# Fitting two helices to an actinomycete reductase

This site on a reductase from Actinomycetes poses a mixed chemical problem. Much of it is loop, with backbone groups available for hydrogen bonds, while a neighbouring helix offers a phenylalanine and a leucine for hydrophobic packing. Glutamates add negative charge. A binder has to accommodate all three kinds of surface at once.

Target sequence: MPKVTYTLPDGTERTVEASDGESVMESSVRNNLPGILAECGGNCSCATCHVYVDPAWRHLFDEPTDEEAELLEFAEGAREESRLACQLVVRDACDGVRVTVVSG

Starting 64-residue minibinder: NRARLIRLLDRAIRVTVRLIRRFRRMLRRPGSASPRERRDVIRGIRGNLIIDIRILEAINRAPD

Structure prediction before any mutation:
Amino acid sequence: MPKVTYTLPDGTERTVEASDGESVMESSVRNNLPGILAECGGNCSCATCHVYVDPAWRHLFDEPTDEEAELLEFAEGAREESRLACQLVVRDACDGVRVTVVSG
Amino acid sequence: NRARLIRLLDRAIRVTVRLIRRFRRMLRRPGSASPRERRDVIRGIRGNLIIDIRILEAINRAPD
């Protein structure tokens, strides 16, 4: 099972085992991690799942859709590394991926 | 494109309303949520309100 490491709003790190095909948002919520909420149901309609993806792993995920990119344009703290965690589907190849929860 | 921005605003506002409703439920049931969960919801509300305002400003700047 691929491992995902989250840097949480307080600066601490948590590593969880994600199920193949699960989003970074779903793994966070399932493990009761702080900082990521699943209010939009994965439809790119909010920034409650805003994360920064470590550049070493960015290529393993699909490019953002126009909807994701448009929402992120308005999100506080958006950078090149910004993604919505609901759109980051974890596969075995993503083992070791690191994300930082954006805390605004 | 004003129409596209209006559709984005509609989606974003819907989430903001859901977050506010979630916060109100926490107030009605003291102890039903951890202090950490409450902070997360407040942070979410703040972040989504900022998005809502920024989209509104973009709509206002858009050509007719």
């Amino acid at each position: 099972m691929p491992k995902v490491t989250y840097t949480l709003p307080d600066g601490t790190e948590r590593t969880v085992e994600a199920s193949d095909g699960e989003s970074v948002m779903e793994s966070s919520v399932r493990n009761n991690l702080p900082g990521i909420l699943a209010e939009c149901g994965g439809n790119c309609s909010c920034a409650t799942c805003h994360v920064y993806v470590d550049p070493a792993w960015r290529h393993l995920f699909d490019e953002p859709t126009d909807e994701e990119a448009e929402l992120l344009e308005f999100a506080e703290g958006a950078r090149e590394e910004s993604r919505l965690a609901c759109q980051l589907v974890v596969r075995d190849a993503c083992d070791g991926v690191r994300v930082t929860v954006v805390s605004g | 494109n004003r129409a596209r921005l209006i559709r984005l605003l509609d989606r974003a506002i819907r989430v903001t309303v859901r977050l506010i409703r979630r916060f109100r439920r926490m107030l009605r049931r003291p102890g039903s949520a951890s202090p950490r969960e409450r902070r997360d919801v407040i942070r979410g509300i703040r972040g989504n309100l900022i998005i809502d305002i920024r989209i509104l400003e973009a709509i206002n700047r858009a050509p007719d």

All structures and binding effects here are inferred by computation, and none has been measured.

On the binder's first helix, Leu5 and Leu8 rest against target Phe74, while Arg18, Leu19 and Arg22 meet target Glu39. On the second, Asp40 hydrogen-bonds to the backbone of target Gly35, Arg46 pairs with target Glu76, and Ile51, Arg54, Ile55 and Ala58 gather around target Phe74.

Each mutant is made from and compared with the template, the best design so far. Residues belong to the binder unless assigned to the target.

## R43P, R46P and R54I

Under R43P, R46P and R54I, predicted binding is far worse. In the template, Arg43 and Arg54 hydrogen-bond to the target backbone at Ser103 and Phe74, and Arg46 forms a salt bridge with target Glu76. The mutant cannot be placed reliably. None of its new side chains can make those bonds, and two prolines probably distort the second helix.

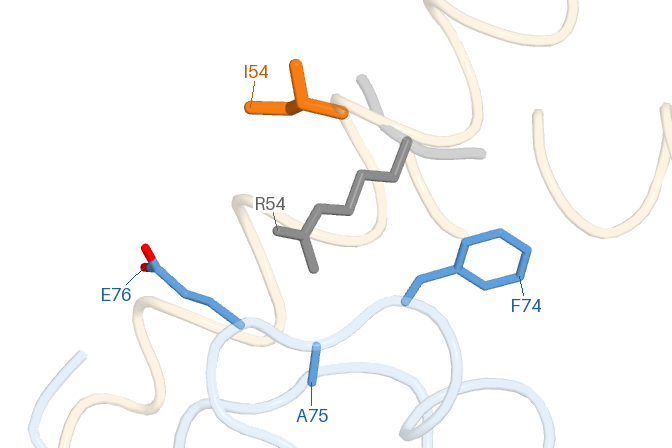
R54I laid onto the template's pose, with the old side chain gray, the new one orange, and target Phe74, Ala75 and Glu76 blue. Only one of the repeated predictions is pictured each time, with dashes for its possible hydrogen bonds; some don't hold up in repeat predictions, and the text doesn't count them.

## L8F and R36H

According to the prediction, L8F with R36H makes the binder about equally good at holding the target. Phe8 keeps leucine's contacts and also reaches target Leu71, while His36, like the arginine, engages target Asn32 and Pro34. Arg18 gains a salt bridge to target Glu39, but Arg4 and Val15 lose some packing. Gains and losses may cancel, and the template stays.

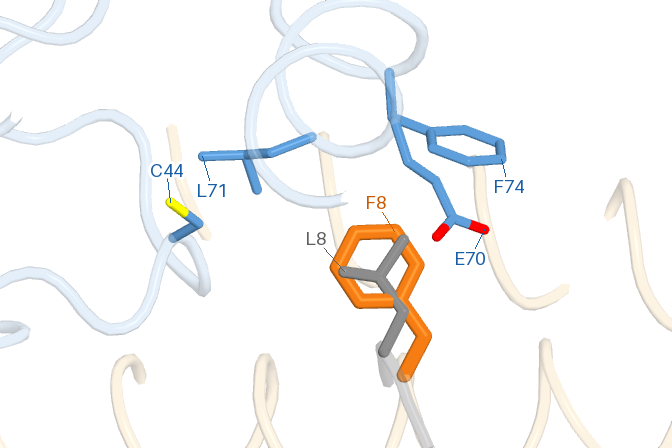
L8F beside target Glu70, Leu71 and Phe74.

## L19S and R54Y

The computed verdict on L19S with R54Y is greatly reduced binding. No dependable bound arrangement emerges, so any explanation rests on the old contacts. Serine offers less surface than Leu19 for packing against target Glu39, and a rigid tyrosine may be unable to reproduce the hydrogen bond from Arg54 to the backbone of target Phe74.

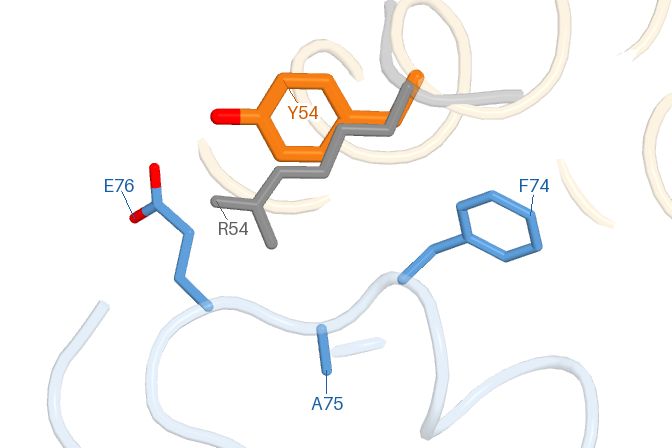
R54Y near target Phe74, Ala75 and Glu76.

## I51L and I59V

The pair I51L and I59V seems to matter little for predicted binding. Leu51 retains target Leu71 and Phe74 as partners, exchanging target Ala47 and Ala75 for target Cys46. Position 59 has no lasting contact before or after. The hydrophobic patch apparently accepts either branching pattern at position 51, and neither substitution is kept.

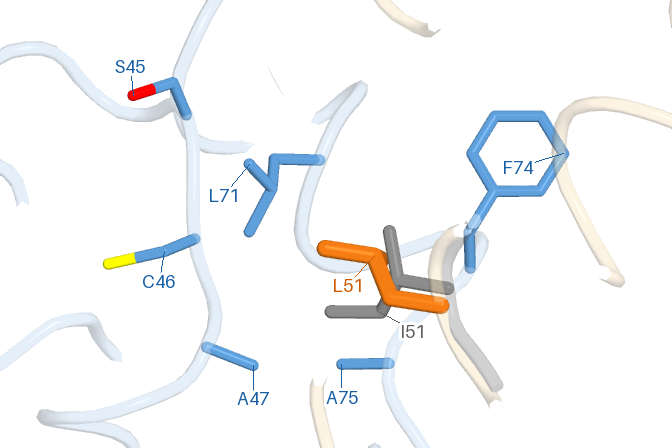
I51L among target Cys46, Ala47, Leu71, Phe74 and Ala75.

## R4N and R22A

The R4N and R22A mutant brings no real gain or loss in modelled binding, so the template stands. Two salt bridges disappear, from Arg4 to target Glu70 and from Arg22 to target Glu39. Such pairs can contribute little when water solvates the separated charges well, which may be the case here.

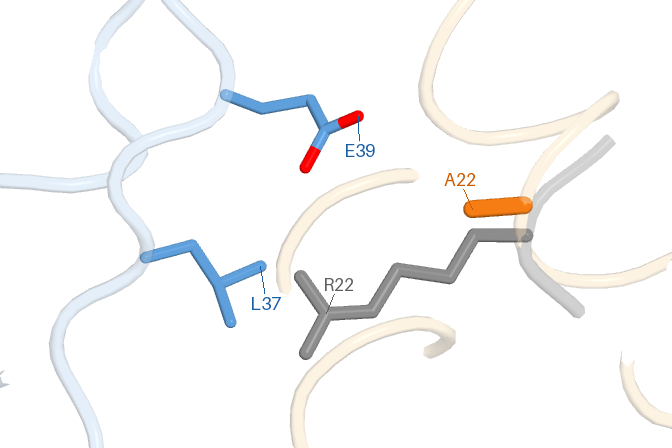
R22A beside target Leu37 and Glu39.

## L19K, D40S and R46H

Under L19K, D40S and R46H, binding is expected to be much worse, and the mutant's placement is uncertain. Lysine adds charge where Leu19 lies against target Glu39. Serine may fall short of target Gly35, and histidine, short and mostly neutral, is a poor replacement for arginine opposite target Glu76. Any of these could be responsible.

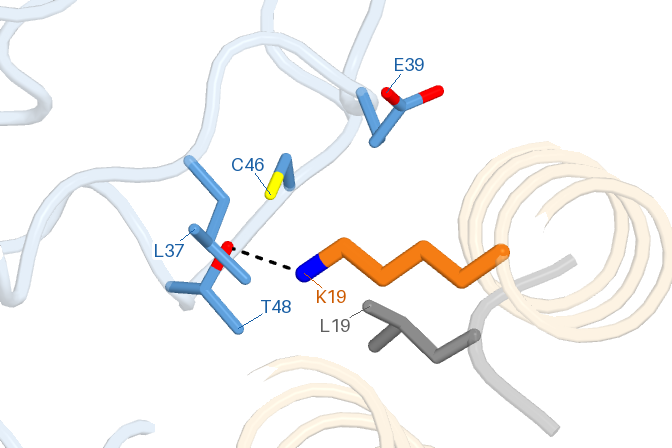
L19K near target Leu37, Glu39, Cys46 and Thr48.

## R18Y, L19F and D40F

The prediction is that R18Y, L19F and D40F make the binder far worse at holding the target. Tyr18 preserves arginine's contacts with target Glu39, but Phe19 leaves that residue for target Cys46 and Thr48. Phe40 touches target Gly35 without aspartate's hydrogen bond and loses target Pro34. The new aromatic packing apparently cannot repay what is lost.

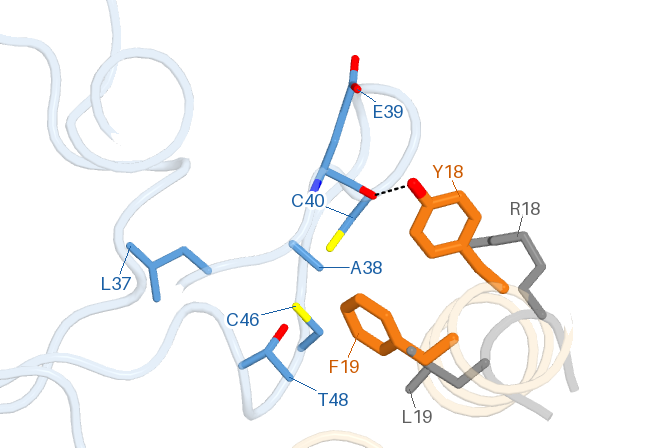
L19F and R18Y with target Leu37, Glu39, Cys46 and Thr48.

## R22M and R46L

For R22M with R46L, the modelled verdict is reduced binding. Met22 trades a salt bridge for packing against target Glu39, while Leu46 gives up the bridge to target Glu76 and finds no stable partner. Since losing Arg22 was tolerated earlier, Arg46 is the likelier source of the cost. Salt bridges need not be equally valuable.

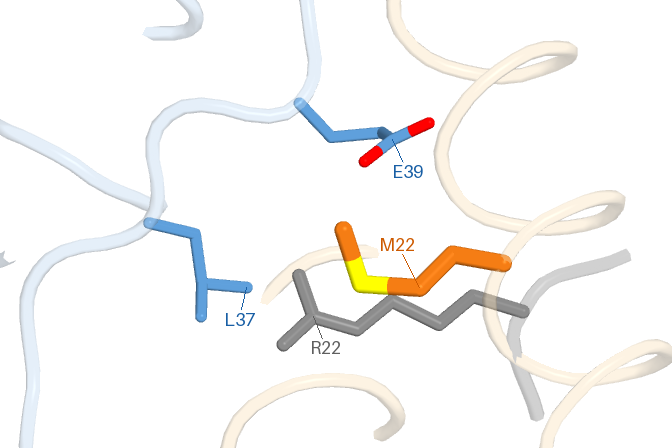
R22M beside target Leu37 and Glu39.

## I6E, R36Q and N48Q

Together, I6E, R36Q and N48Q seem to help predicted binding. Asn48 only grazes the target, whereas glutamine, one methylene longer, lies against target Cys46 and hydrogen-bonds to the backbone of target Ala47. Gln36 keeps target Pro34 but loses the bond to target Asn32, and position 6 remains away from the interface. The added reach of Gln48 is a plausible cause, though it is not isolated. All three substitutions enter the template.

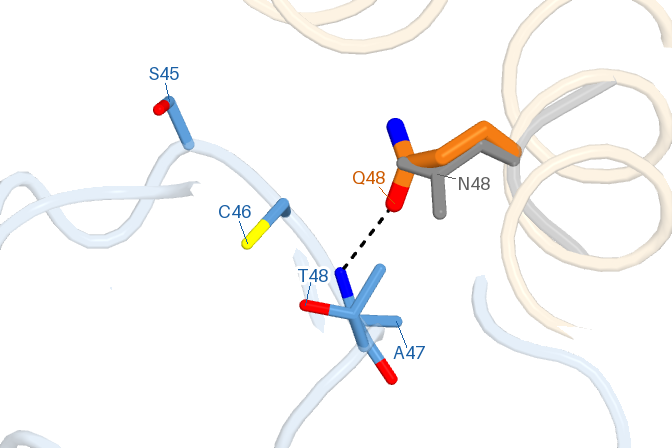
N48Q with target Ser45, Cys46, Ala47 and Thr48.

## Q36F and R43V

The Q36F and R43V mutant is dropped, as it is predicted to bind worse. Phe36 loses glutamine's contact with target Pro34. Val43 gives up arginine's packing against target Ser103 and merely brushes target Gly104. Long, flexible polar side chains may follow these loops better than hydrophobic ones.

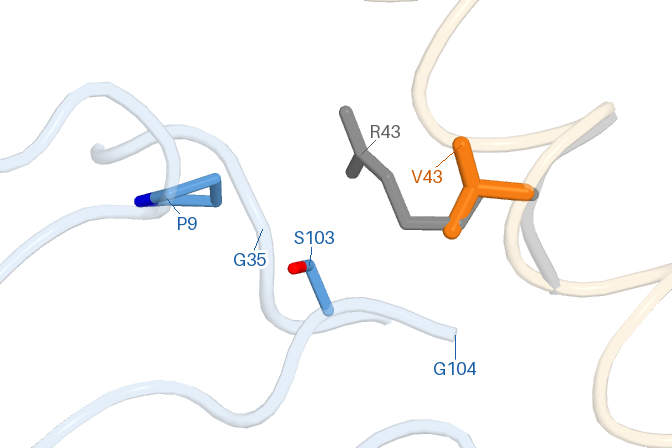
R43V near target Ser103 and Gly104.

## I13L, V15Q and I42A

Under I13L, V15Q and I42A, computed binding is essentially unaffected. Positions 13 and 42 make no persistent target contact in either form. Gln15 lies against target Ser45 and Cys46 as valine does, suggesting that this spot can accept a polar side chain. The template is unchanged.

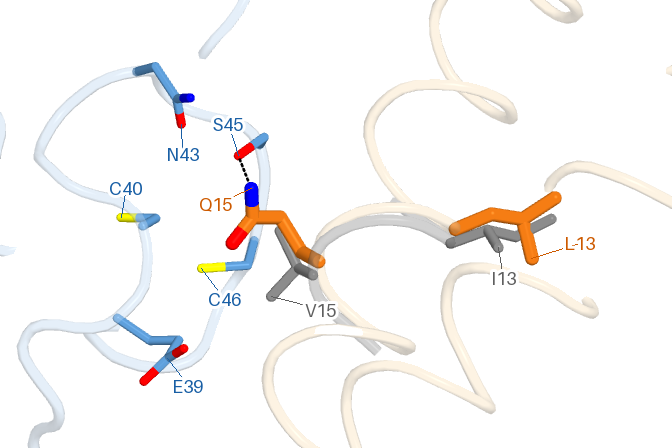
V15Q and I13L with target Glu39, Ser45 and Cys46.

## R4K, I50V and I55R

According to the prediction, R4K, I50V and I55R leave the binder much less able to hold the target. The new contacts cannot be assigned with confidence. Lysine preserves the charge facing target Glu70, and valine shortens a side chain that touches target Glu76. The most drastic change is I55R, which may hurt by putting charge where isoleucine covers target Phe74.

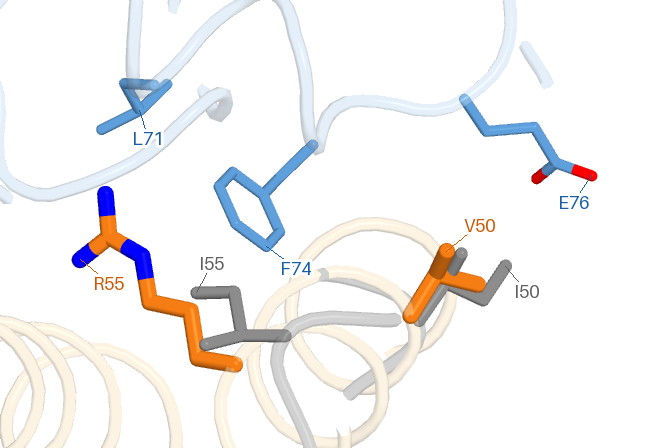
I55R and I50V near target Leu71, Phe74 and Glu76.

## A12L and G44Y

The predicted verdict on A12L with G44Y is sharply reduced binding. Both original residues scarcely reach the target. Leu12 now meets target Ser45, Cys46 and Leu71, and Tyr44 adds packing and hydrogen bonds to the target backbone at Gly35 and Ile36. Yet Leu8, Gln36 and Asp40 each lose a contact. The added bulk may lever the helices out of their seat.

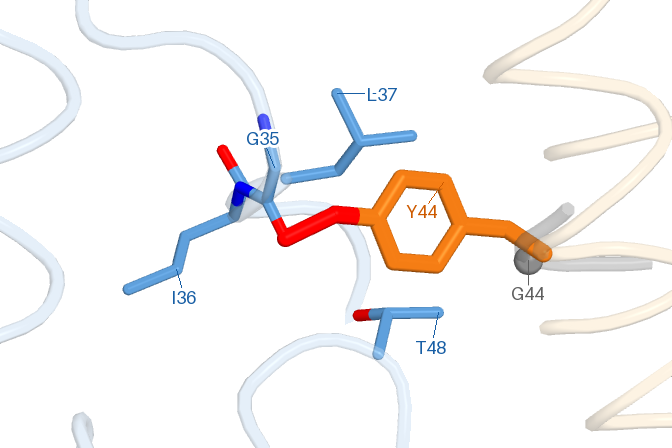
G44Y among target Gly35, Ile36, Leu37 and Thr48.

## Q36Y, D40S and R54L

In the model, Q36Y, D40S and R54L seem to hurt binding badly. Tyr36 still rests on target Pro34, but Ser40 loses aspartate's packing and its bond to target Gly35. Leu54 hardly reaches target Phe74 and cannot replace arginine's bonds to the backbone of that residue and target Ala75. The second helix probably suffers from losing anchors near both ends.

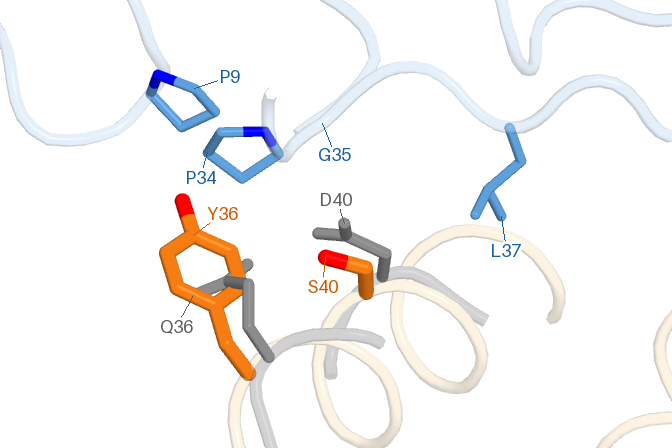
D40S and Q36Y with target Pro34, Gly35 and Leu37.

## L8F and R54N

The L8F and R54N mutant is set aside, with far weaker predicted binding. Phe8 has the same partners as Leu8. Asn54 still touches and hydrogen-bonds to target Phe74, but misses the backbone of target Ala75. L8F was tolerated in an earlier pairing, so suspicion falls on losing arginine's reach and charge, although the visible change is small for so large an effect.

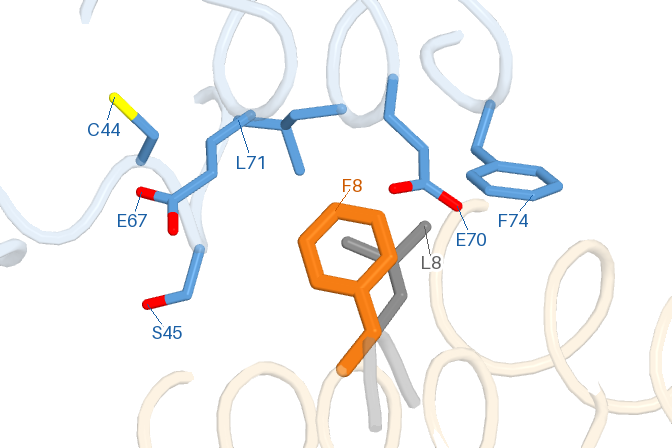
L8F with target Glu67, Glu70, Leu71 and Phe74.

## L19N and R46T

Under L19N and R46T, modelled binding is far worse. Asn19 remains against target Glu39, although neighbouring Arg18 moves its backbone hydrogen bond from there to target Cys40. Thr46 loses the salt bridge to target Glu76 and a backbone bond to target Gly104, and Arg43 and Ile50 lose packing too. This again suggests a role for Arg46, without clearing L19N.

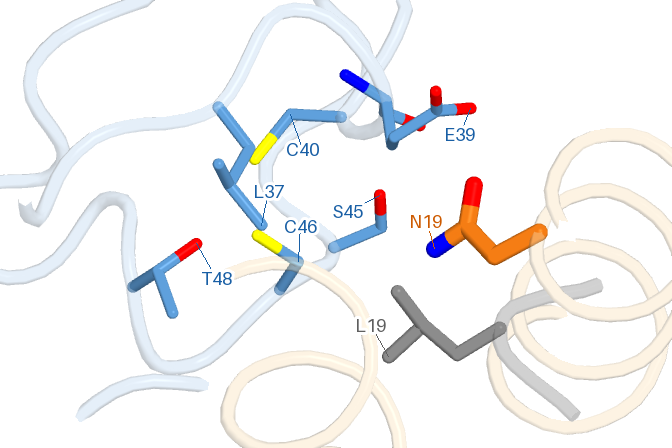
L19N near target Leu37, Glu39 and Cys40.

## A12V and G47T

By the prediction, A12V with G47T makes the binder better at holding the target. Val12 settles against target Ser45, which alanine only skims, and Thr47 meets target Ala47, where glycine has no steady contact. Gln48 gains target Thr48 and Gln36 bonds to the backbone of target Asn32, though Leu8 loses target Leu71. These modest enlargements appear to fill gaps without crowding. Their separate effects are unknown, and both join the template.

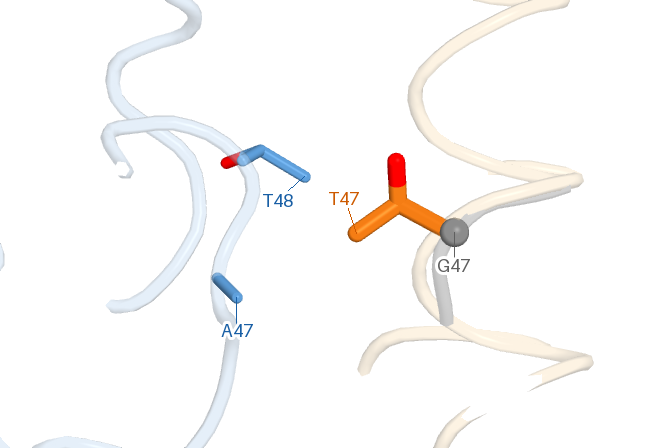
G47T beside target Ala47 and Thr48.

## R22V and G44L

The computed verdict on R22V with G44L is much weaker binding. Val22 loses the salt bridge to target Glu39. Leu44 presses against target Leu37 and Thr48, which glycine only approaches, while Asp40 loses its packing with target Pro34 and Leu37. As with Tyr44, bulk here accompanies lost contacts nearby, suggesting that there is little room. The template stays.

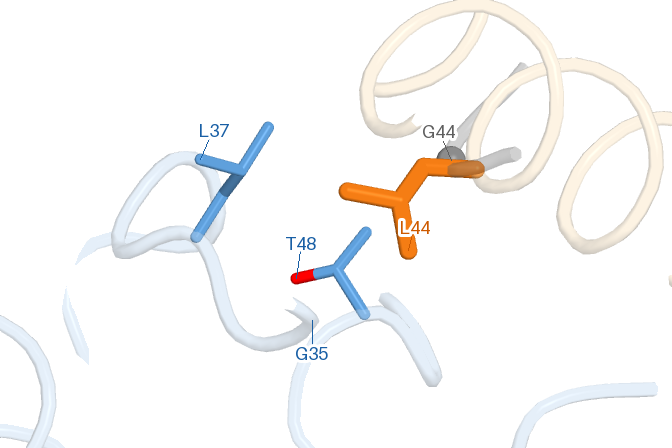
G44L among target Gly35, Leu37 and Thr48.

## What this target wants

The best design is the A12V and G47T mutant, which also carries I6E, R36Q and N48Q. It is predicted to bind far better than the starting design, and its interface is modelled with confidence.

Final sequence: NRARLERLLDRVIRVTVRLIRRFRRMLRRPGSASPQERRDVIRGIRTQLIIDIRILEAINRAPD

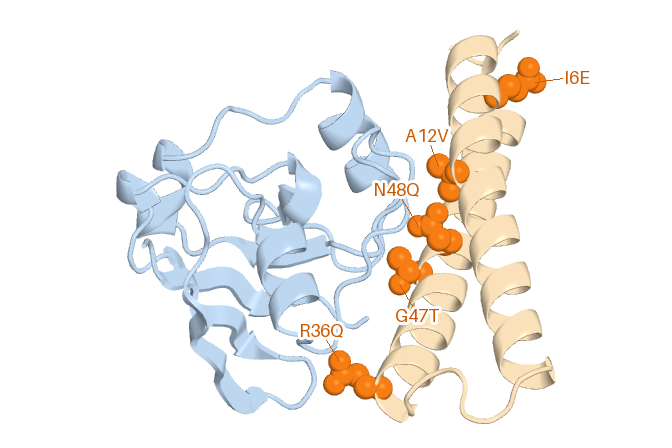
The final complex, with the target pale blue, the binder pale orange and side chains that differ from the start as orange spheres.

The predictions favor a close fit to the target loop from Ser45 to Thr48, with small branched side chains at binder positions 12 and 47 and a glutamine at 48 long enough to bond to the backbone. Around target Phe74 they favor hydrophobic cover from positions 5, 8, 51 and 55, with some freedom of shape at 8 and 51.

They also favor keeping Asp40 against the backbone of target Gly35, Arg46 opposite target Glu76, Arg54 at the backbone of target Phe74 and Ala75, and Leu19 against target Glu39. Every mutant that replaces one of these, or Arg43, fares worse, though always alongside other substitutions, so each role remains an inference. The salt bridges from Arg4 and Arg22 look dispensable.

The predictions argue against proline within the second helix, charge at position 55 and bulk in place of Gly44. A larger side chain appears useful here when it closes a gap and leaves the neighbouring anchors seated.